The target was an AgmX/PglI C-terminal domain-containing protein from Xanthomonadaceae.

Target sequence: MTAFILLALQLATAPVSFEQAKVLADSYEASLSPSAKLALVKTQGGALGAAFEKCGSLAESPIKPFTVVAHVSEIGATDQTWLSGNSSLAQCVQRKLSTATFPANGGRSFYTSYEFTFEP

Starting nanobody, numbered sequentially along the chain: QVQLVETGGGLVQAGGSLRLSCAASGSTSSILAVGWFRQAPGKEREFVATILWFNGRTYYADSVKGRFTISRDNGKNMVYLQMHSLKPEDTAIYYCAAKVFGLKVTLRDYDYWGQGTQVTVSS

Co-folded model of the target and the binder:
């Protein structure tokens, strides 16, 4: 029983790709009320601002777009991230965002994304 | 939520100088950019200058290049617009605006706006 359950969990927990994580983030974000989405964006804005304060010297001209997807645990801690983008700025921001915290979501984990498309 | 307050407007003679200040408060850790816009009577609001928070890069409208300078205080939430060689056509209400990080970031759409400060340039 125990060995079978562990094997089934291993098969059911195949690694989540950036694309799969992004779909989960979009689905979660689409489920939010307007006020909950504003609160989420405000938390994301703070986390991105702090990350850019540390990473901003790596920005190129022009700044290339990137997206970070995060999985947020039941206690509001980021415990995994995925990156789309390969610039030094993007990689630095991903590392800083891996320590970001969110208000607890009623004890449920969730996926969310930080999308940066810089168009001067 | 970001609040912006402009100061430093007033009456100045053509060829003169003026320095506008913008104080930002509230959730300022999420600021991406602060810019200045202006609106003359009967005209649409137009872009003047912007500064990126994280690297200090600046952008200017062609009509003010070489005459206006945007800057910020390190460690403070203050942004300045130094205006030199002022002309009567610079007469307008000047607005400070902030762009914050979010789902999509562009420098054309600013999220928070001040109440504006009047600049009048007399001949």
């Amino acid at each position: 029983m125990t060995a079978f359950i562990l094997l089934a969990l291993q098969l059911a927990t195949a690694p989540v790709s950036f694309e799969q994580a992004k779909v989960l983030a979009d689905s979660y974000e689409a489920s939010l009320s307007p006020s909950a989405k504003l609160a989420l964006v405000k938390t994301q804005g703070g986390a991105l601002g702090a990350a850019f304060e540390k990473c901003g010297s790596l920005a190129e001209s022009p700044i290339k777009p990137f997206t970070v997807v995060a999985h947020v645990s039941e206690i509001g801690a980021t415990d995994q991230t995925w990156l789309s983008g390969n610039s030094s700025l993007a990689q630095c921001v991903q590392r800083k965002l891996s320590t970001a915290t969110f208000p607890a979501n009623g004890g449920r984990s969730f996926y969310t994304s930080y999308e940066f498309t810089f168009e001067p | 939520q970001v609040q912006l307050v402009e100061t430093g407007g007033g009456l100045v003679q053509a060829g003169g100088s003026l320095r506008l200040s913008c104080a930002a408060s509230g959730s300022t850790s999420s600021i991406l950019a602060v810019g200045w816009f202006r609106q003359a009577p009967g005209k649409e609001r137009e872009f003047v200058a912007t500064i990126l928070w994280f690297n200090g890069r600046t952008y200017y409208a062609d009509s003010v290049k070489g005459r206006f300078t945007i800057s910020r205080d390190n460690g403070k939430n203050m942004v300045y617009l130094q205006m030199h060689s002022l002309k009567p056509e610079d007469t307008a209400i000047y607005y400070c605006a902030a762009k914050v990080f979010g789902l999509k970031v562009t420098l054309r759409d600013y999220d928070y706006w001040g109440q504006g400060t009047q600049v009048t340039v007399s001949s």

All structures and binding effects here are model predictions, and experiments might show otherwise.

## Round 1: position 101

The first mutation changed the binder's phenylalanine 101, in CDR3, to leucine. Its ring had lain against Gly45, Leu48, Gly49 and Phe52 of a target helix and Phe116 of a strand. The variant was predicted to bind worse. It could not be placed reliably, perhaps because leucine covers less of the flat surface that helical glycines expose.

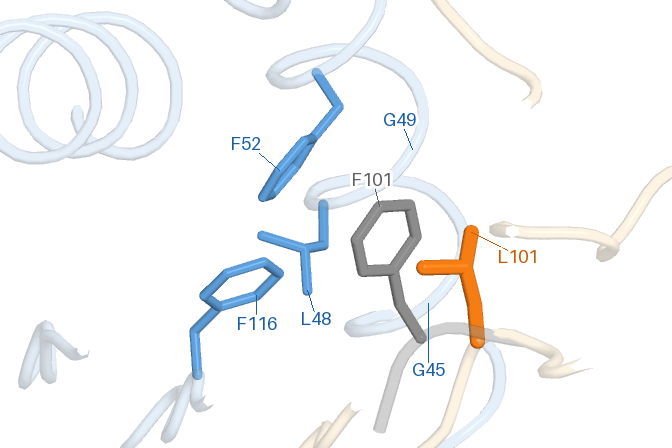
Phenylalanine 101 to leucine (old side chain gray, new orange), with target Gly45, Leu48, Gly49, Phe52 and Phe116 in blue. The close-ups each come from a single predicted structure, whose polar contacts are dashed; some don't hold up in repeat predictions, and the text doesn't count them.

## Round 2: position 52

In CDR2, leucine 52, which rested on the target's Phe118, became isoleucine. The modelled interaction was essentially unchanged. Isoleucine kept that contact, as might be expected from an equally sized hydrophobic residue, but was not carried forward.

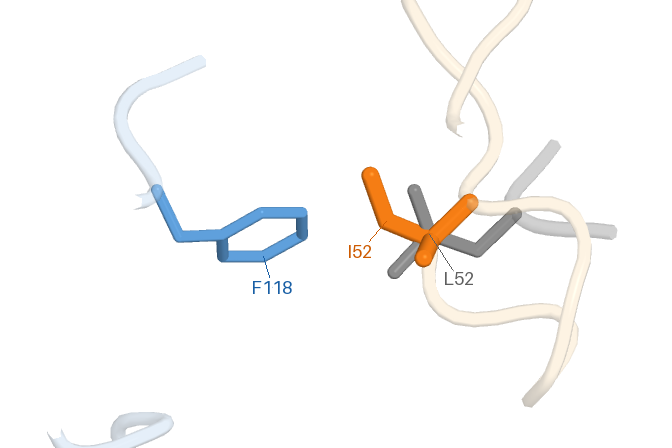
Leucine 52 to isoleucine, beside target Phe118.

## Round 3: position 104

Lysine 104 of CDR3, which only grazed the target's Glu115, was mutated to histidine. Predicted binding stayed about level, and lysine was retained. Histidine brushed Glu115 and Thr117, while the binder's Leu32 lost contact with target Phe116. Position 104 apparently contributed little at this stage.

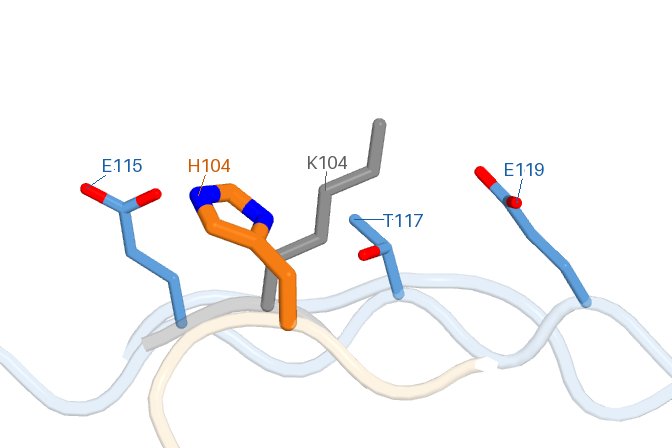
Lysine 104 to histidine, with target Glu115, Thr117 and Glu119.

## Round 4: position 32

This round changed leucine 32 to arginine, at a CDR1 position that had leaned on the target's Phe116. The mutation was predicted to destabilize the complex. No dependable binding arrangement emerged, possibly because a charged group is costly to bury on this hydrophobic patch.

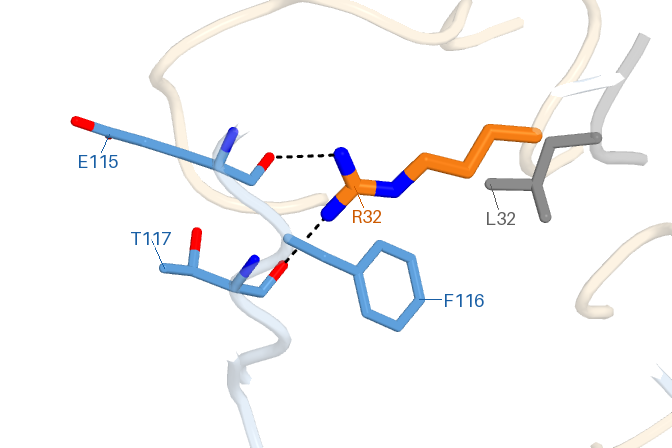
Leucine 32 to arginine, near target Glu115, Phe116 and Thr117.

## Round 5: position 54

Phenylalanine 54 of CDR2, which contacted the target's Phe52, Gly56 and Ile63, was replaced by methionine. The modelled interaction got weaker, and the binder's position became uncertain. Although hydrophobic, flexible methionine probably could not replace a rigid ring lying against the helix.

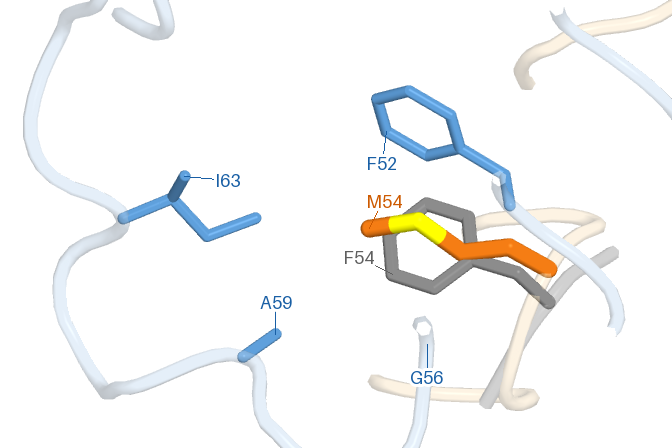
Phenylalanine 54 to methionine, with target Phe52, Gly56, Ala59 and Ile63.

## Round 6: position 30

Serine 30 in CDR1, lightly touching the target's Gly45 and Gly46, was changed to glutamate. This made little difference to predicted binding, so serine stayed. Glutamate settled against Gly45, and the binder's Val105 picked up target Phe118, but these extra contacts apparently added little.

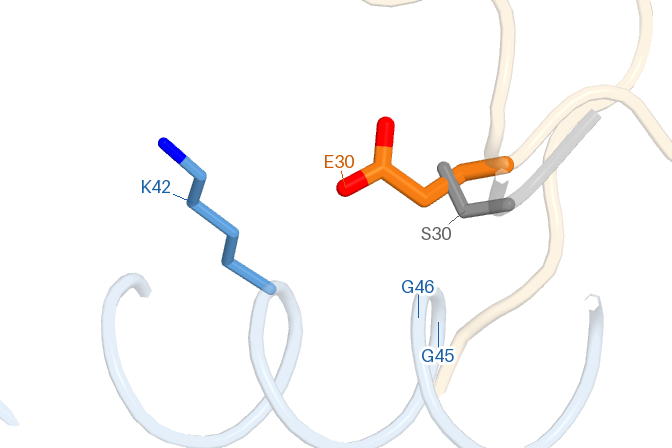
Serine 30 to glutamate, near target Lys42, Gly45 and Gly46.

## Round 7: position 52

The binder's leucine 52, the neighbour of target Phe118, was next mutated to methionine. The substitution was predicted to impair binding, and the model found no convincing placement. Since isoleucine had been tolerated, the site may have preferred a compact, branched side chain to a longer, flexible one.

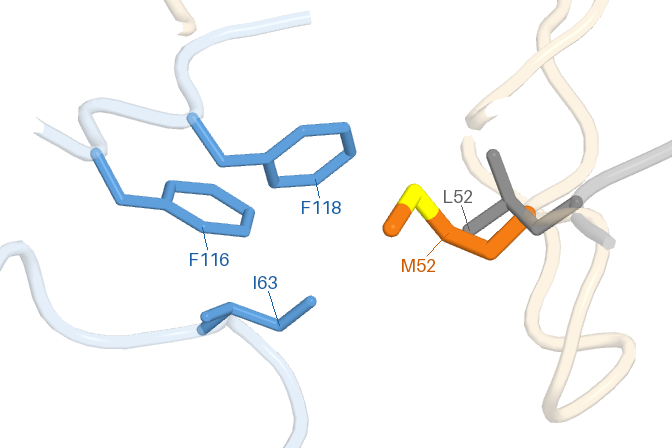
Leucine 52 to methionine, with target Ile63, Phe116 and Phe118.

## Round 8: position 101

Phenylalanine 101 to arginine altered the binder residue that bridged the target's glycine-bearing helix and Phe116. This variant was predicted to bind worse than the best design so far. Its orientation was unresolved, but the largely nonpolar site probably offered no partner for a positive charge. Together with round 1, this suggested a need for an aromatic ring.

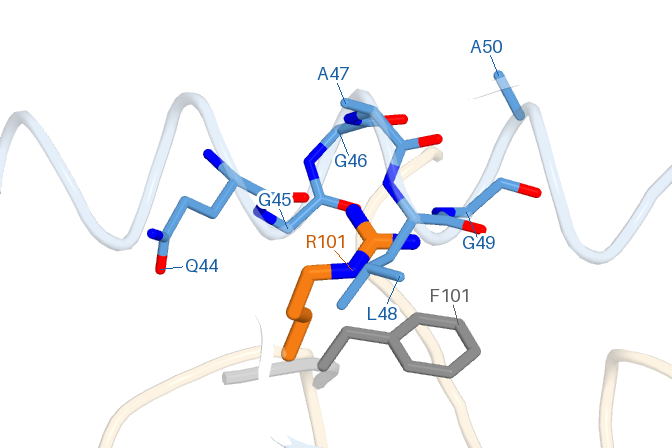
Phenylalanine 101 to arginine, overlaid on the earlier design's pose, with target Gln44 through Ala50.

## Round 9: position 30

The binder's serine 30, at the fringe of target Gly45 and Gly46, became threonine. Modelled binding was much the same, and the mutation was not kept. Threonine skimmed the same glycines, consistent with a peripheral position that accepted varied polar residues.

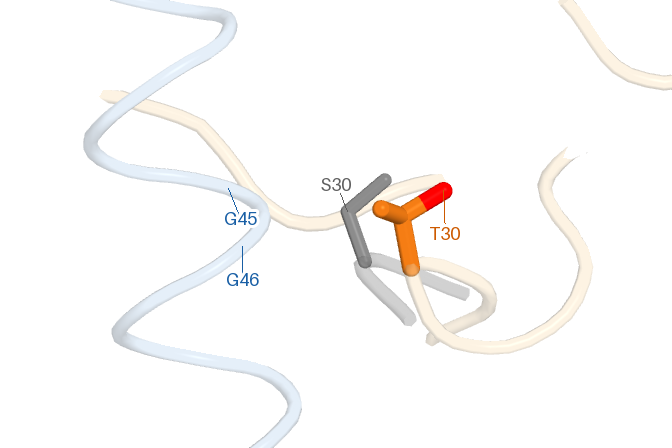
Serine 30 to threonine, beside target Gly45 and Gly46.

## Round 10: position 52

Leucine 52 to glutamate placed an acid where the binder had touched target Phe118. The modelled interaction weakened. No trustworthy complex was obtained, plausibly because a carboxylate would give up water beside the aromatic ring without compensation. The starting sequence remained the best design so far.

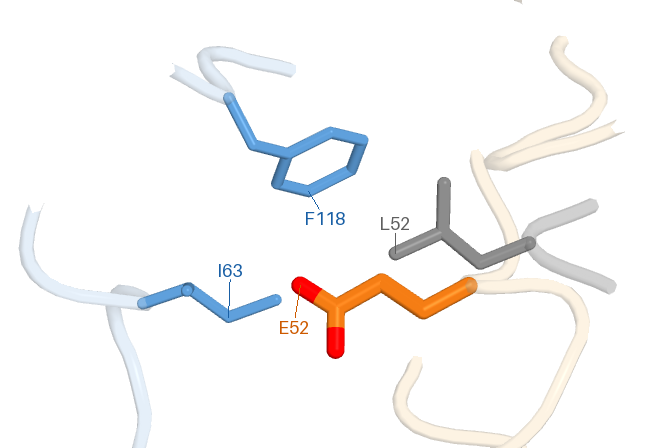
Leucine 52 to glutamate, with target Ile63 and Phe118.

## Round 11: position 103

Leucine 103 of CDR3, which sat against Lys37 and Val41 on a target helix, was mutated to phenylalanine. The change was predicted to improve binding and was carried forward. The ring kept both contacts and also reached Glu29, Leu40 and Gln44, while the residue's backbone hydrogen-bonded to that of target Glu115. The larger side chain probably filled space that leucine had left empty.

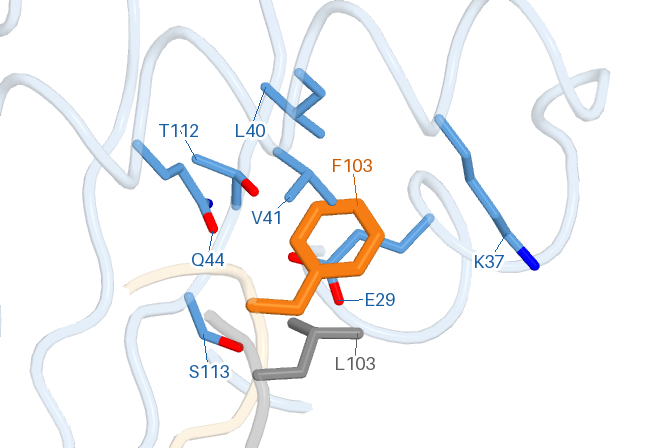
Leucine 103 to phenylalanine, among target Glu29, Lys37, Leu40, Val41, Gln44, Thr112 and Ser113.

## Round 12: positions 32 and 105

Two binder mutations came together: leucine 32 to phenylalanine and valine 105 to threonine. Both original residues touched target Phe116, and Val105 also formed backbone hydrogen bonds with Glu115 and Thr117. The pair was predicted to stabilize the complex greatly, and this became the best design so far.

Thr105 preserved valine's contacts, whereas Phe32 lay against target Phe118 instead of Phe116. Within CDR2, Phe54 left the target's Ile63 and met Phe118, Asn55 reached Gly56, and Leu52 lost Phe118. The binder's Tyr59 exchanged packing against Phe118 for a hydrogen bond to its backbone. Aromatic clustering around Phe118 may have helped, but neither mutation was tested alone, so the credit could not be divided.

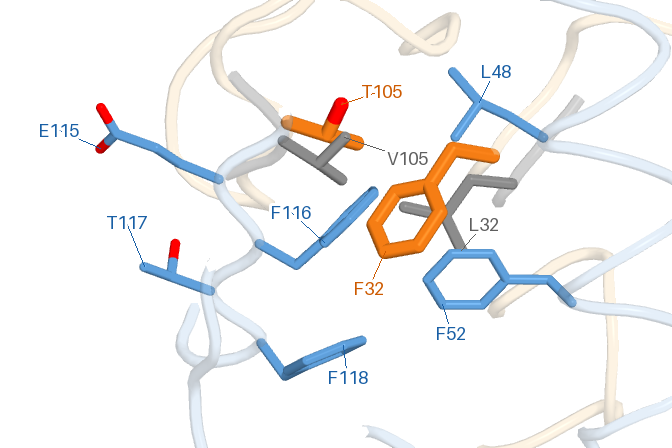
Leucine 32 to phenylalanine and valine 105 to threonine, with target Leu48, Phe52 and Glu115 through Phe118.

## Round 13: position 59

Tyrosine 59 of CDR2, which hydrogen-bonded to the backbone of target Phe118 and rested on Pro120, was changed to proline. Binding was predicted to be much worse. Proline lost the hydrogen bond and scarcely reached Pro120, while binder Asn55 and Leu107 parted from target Gly56 and Pro120, respectively. Losing the ring and hydroxyl probably loosened the hold on the target's tail, and proline may also have strained the binder's backbone.

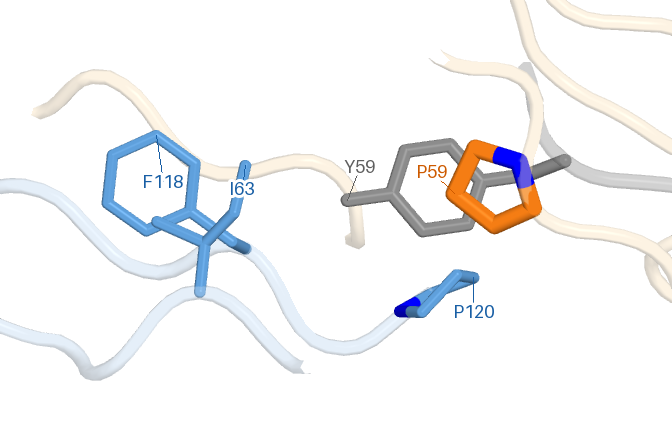
Tyrosine 59 to proline, with target Ile63, Phe118 and Pro120.

## Round 14: position 103

The binder's phenylalanine 103, then nestled among target Glu29, Lys37, Leu40 and Val41, was mutated to histidine. The modelled interaction became far weaker. Histidine gained hydrogen bonds with Glu29 and the Ser113 backbone, and its own backbone bonded to Gln44, but packing against Lys37, Leu40 and Val41 disappeared. Contacts shifted elsewhere too, and the binder's Tyr59 lost its hydrogen bond. The new polar interactions apparently could not replace hydrophobic burial.

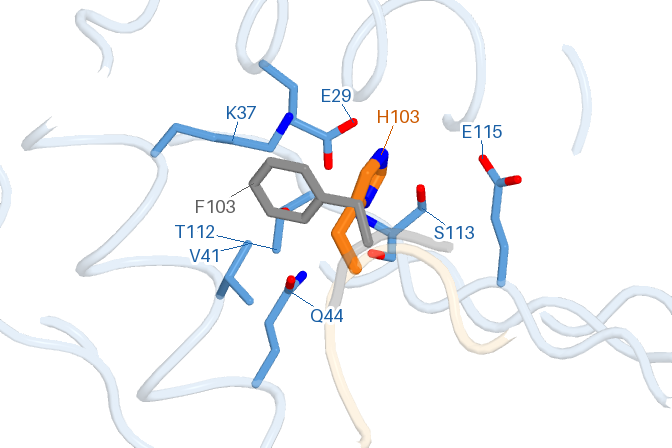
Phenylalanine 103 to histidine, with target Glu29, Lys37, Val41, Gln44, Thr112, Ser113 and Glu115.

## Round 15: position 101

Phenylalanine 101 to tyrosine added a hydroxyl to the binder ring lying on target Leu48, Gly49, Phe52 and Phe116. The variant was predicted to bind better and was kept. Tyrosine held the same contacts, with no evident partner for its hydroxyl, so the local packing did not explain the gain. Elsewhere in CDR3, Lys104 formed a salt bridge with target Glu115 and Arg108 hydrogen-bonded to the Glu119 backbone, which may have contributed.

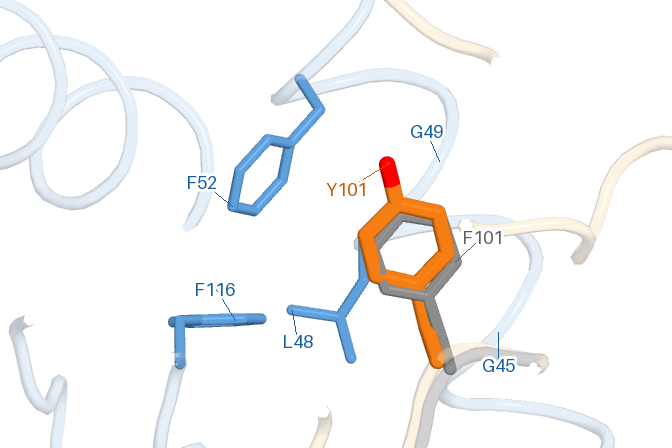
Phenylalanine 101 to tyrosine, with target Gly45, Leu48, Gly49, Phe52 and Phe116.

## The resulting design

The best design overall carried Phe32, Tyr101, Phe103 and Thr105. It was predicted to bind far better than the starting nanobody, with a confidently modelled interface.

Final sequence: QVQLVETGGGLVQAGGSLRLSCAASGSTSSIFAVGWFRQAPGKEREFVATILWFNGRTYYADSVKGRFTISRDNGKNMVYLQMHSLKPEDTAIYYCAAKVYGFKTTLRDYDYWGQGTQVTVSS

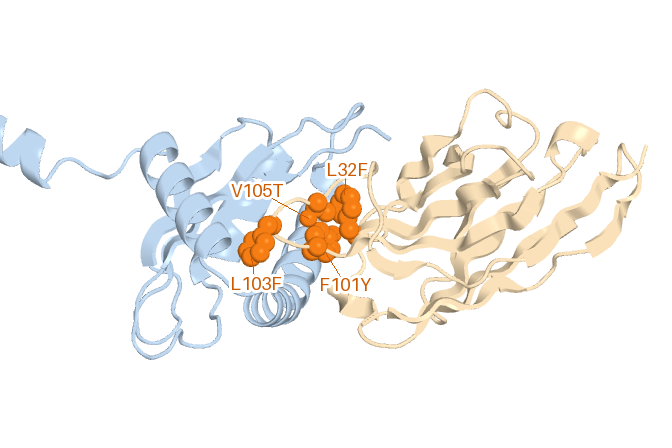
The whole final complex, with the target pale blue, the binder pale orange and the mutated side chains as orange spheres.

## What the target wants

The predictions favored aromatic side chains on the target's hydrophobic surfaces. Binder position 101 suited tyrosine or, less well, phenylalanine against Leu48, Gly49, Phe52 and Phe116. Position 103 suited a large nonpolar ring beside Lys37, Leu40 and Val41, and position 54 a ring over Phe52 and Gly56. Tyr59 supplied both packing on target Pro120 and a hydrogen bond to the Phe118 backbone. Phe32 and Thr105 were supported only as a pair.

In the final model, binder residues 103 and 105 paired through their backbones with target Glu115 and Thr117, and Leu107 covered Phe118 through Pro120. The binder's Lys104 and Arg108 met Glu115 and Glu119 in salt bridges, although histidine had earlier been tolerated at 104. Position 30 was permissive, and position 52, tested while it still touched Phe118, accepted leucine or isoleucine.

The predictions argued against arginine at 32 or 101, glutamate at 52, methionine at 52 or 54, leucine at 101 and proline at 59. They also disfavored histidine at 103, where extra hydrogen bonds came at the expense of hydrophobic packing.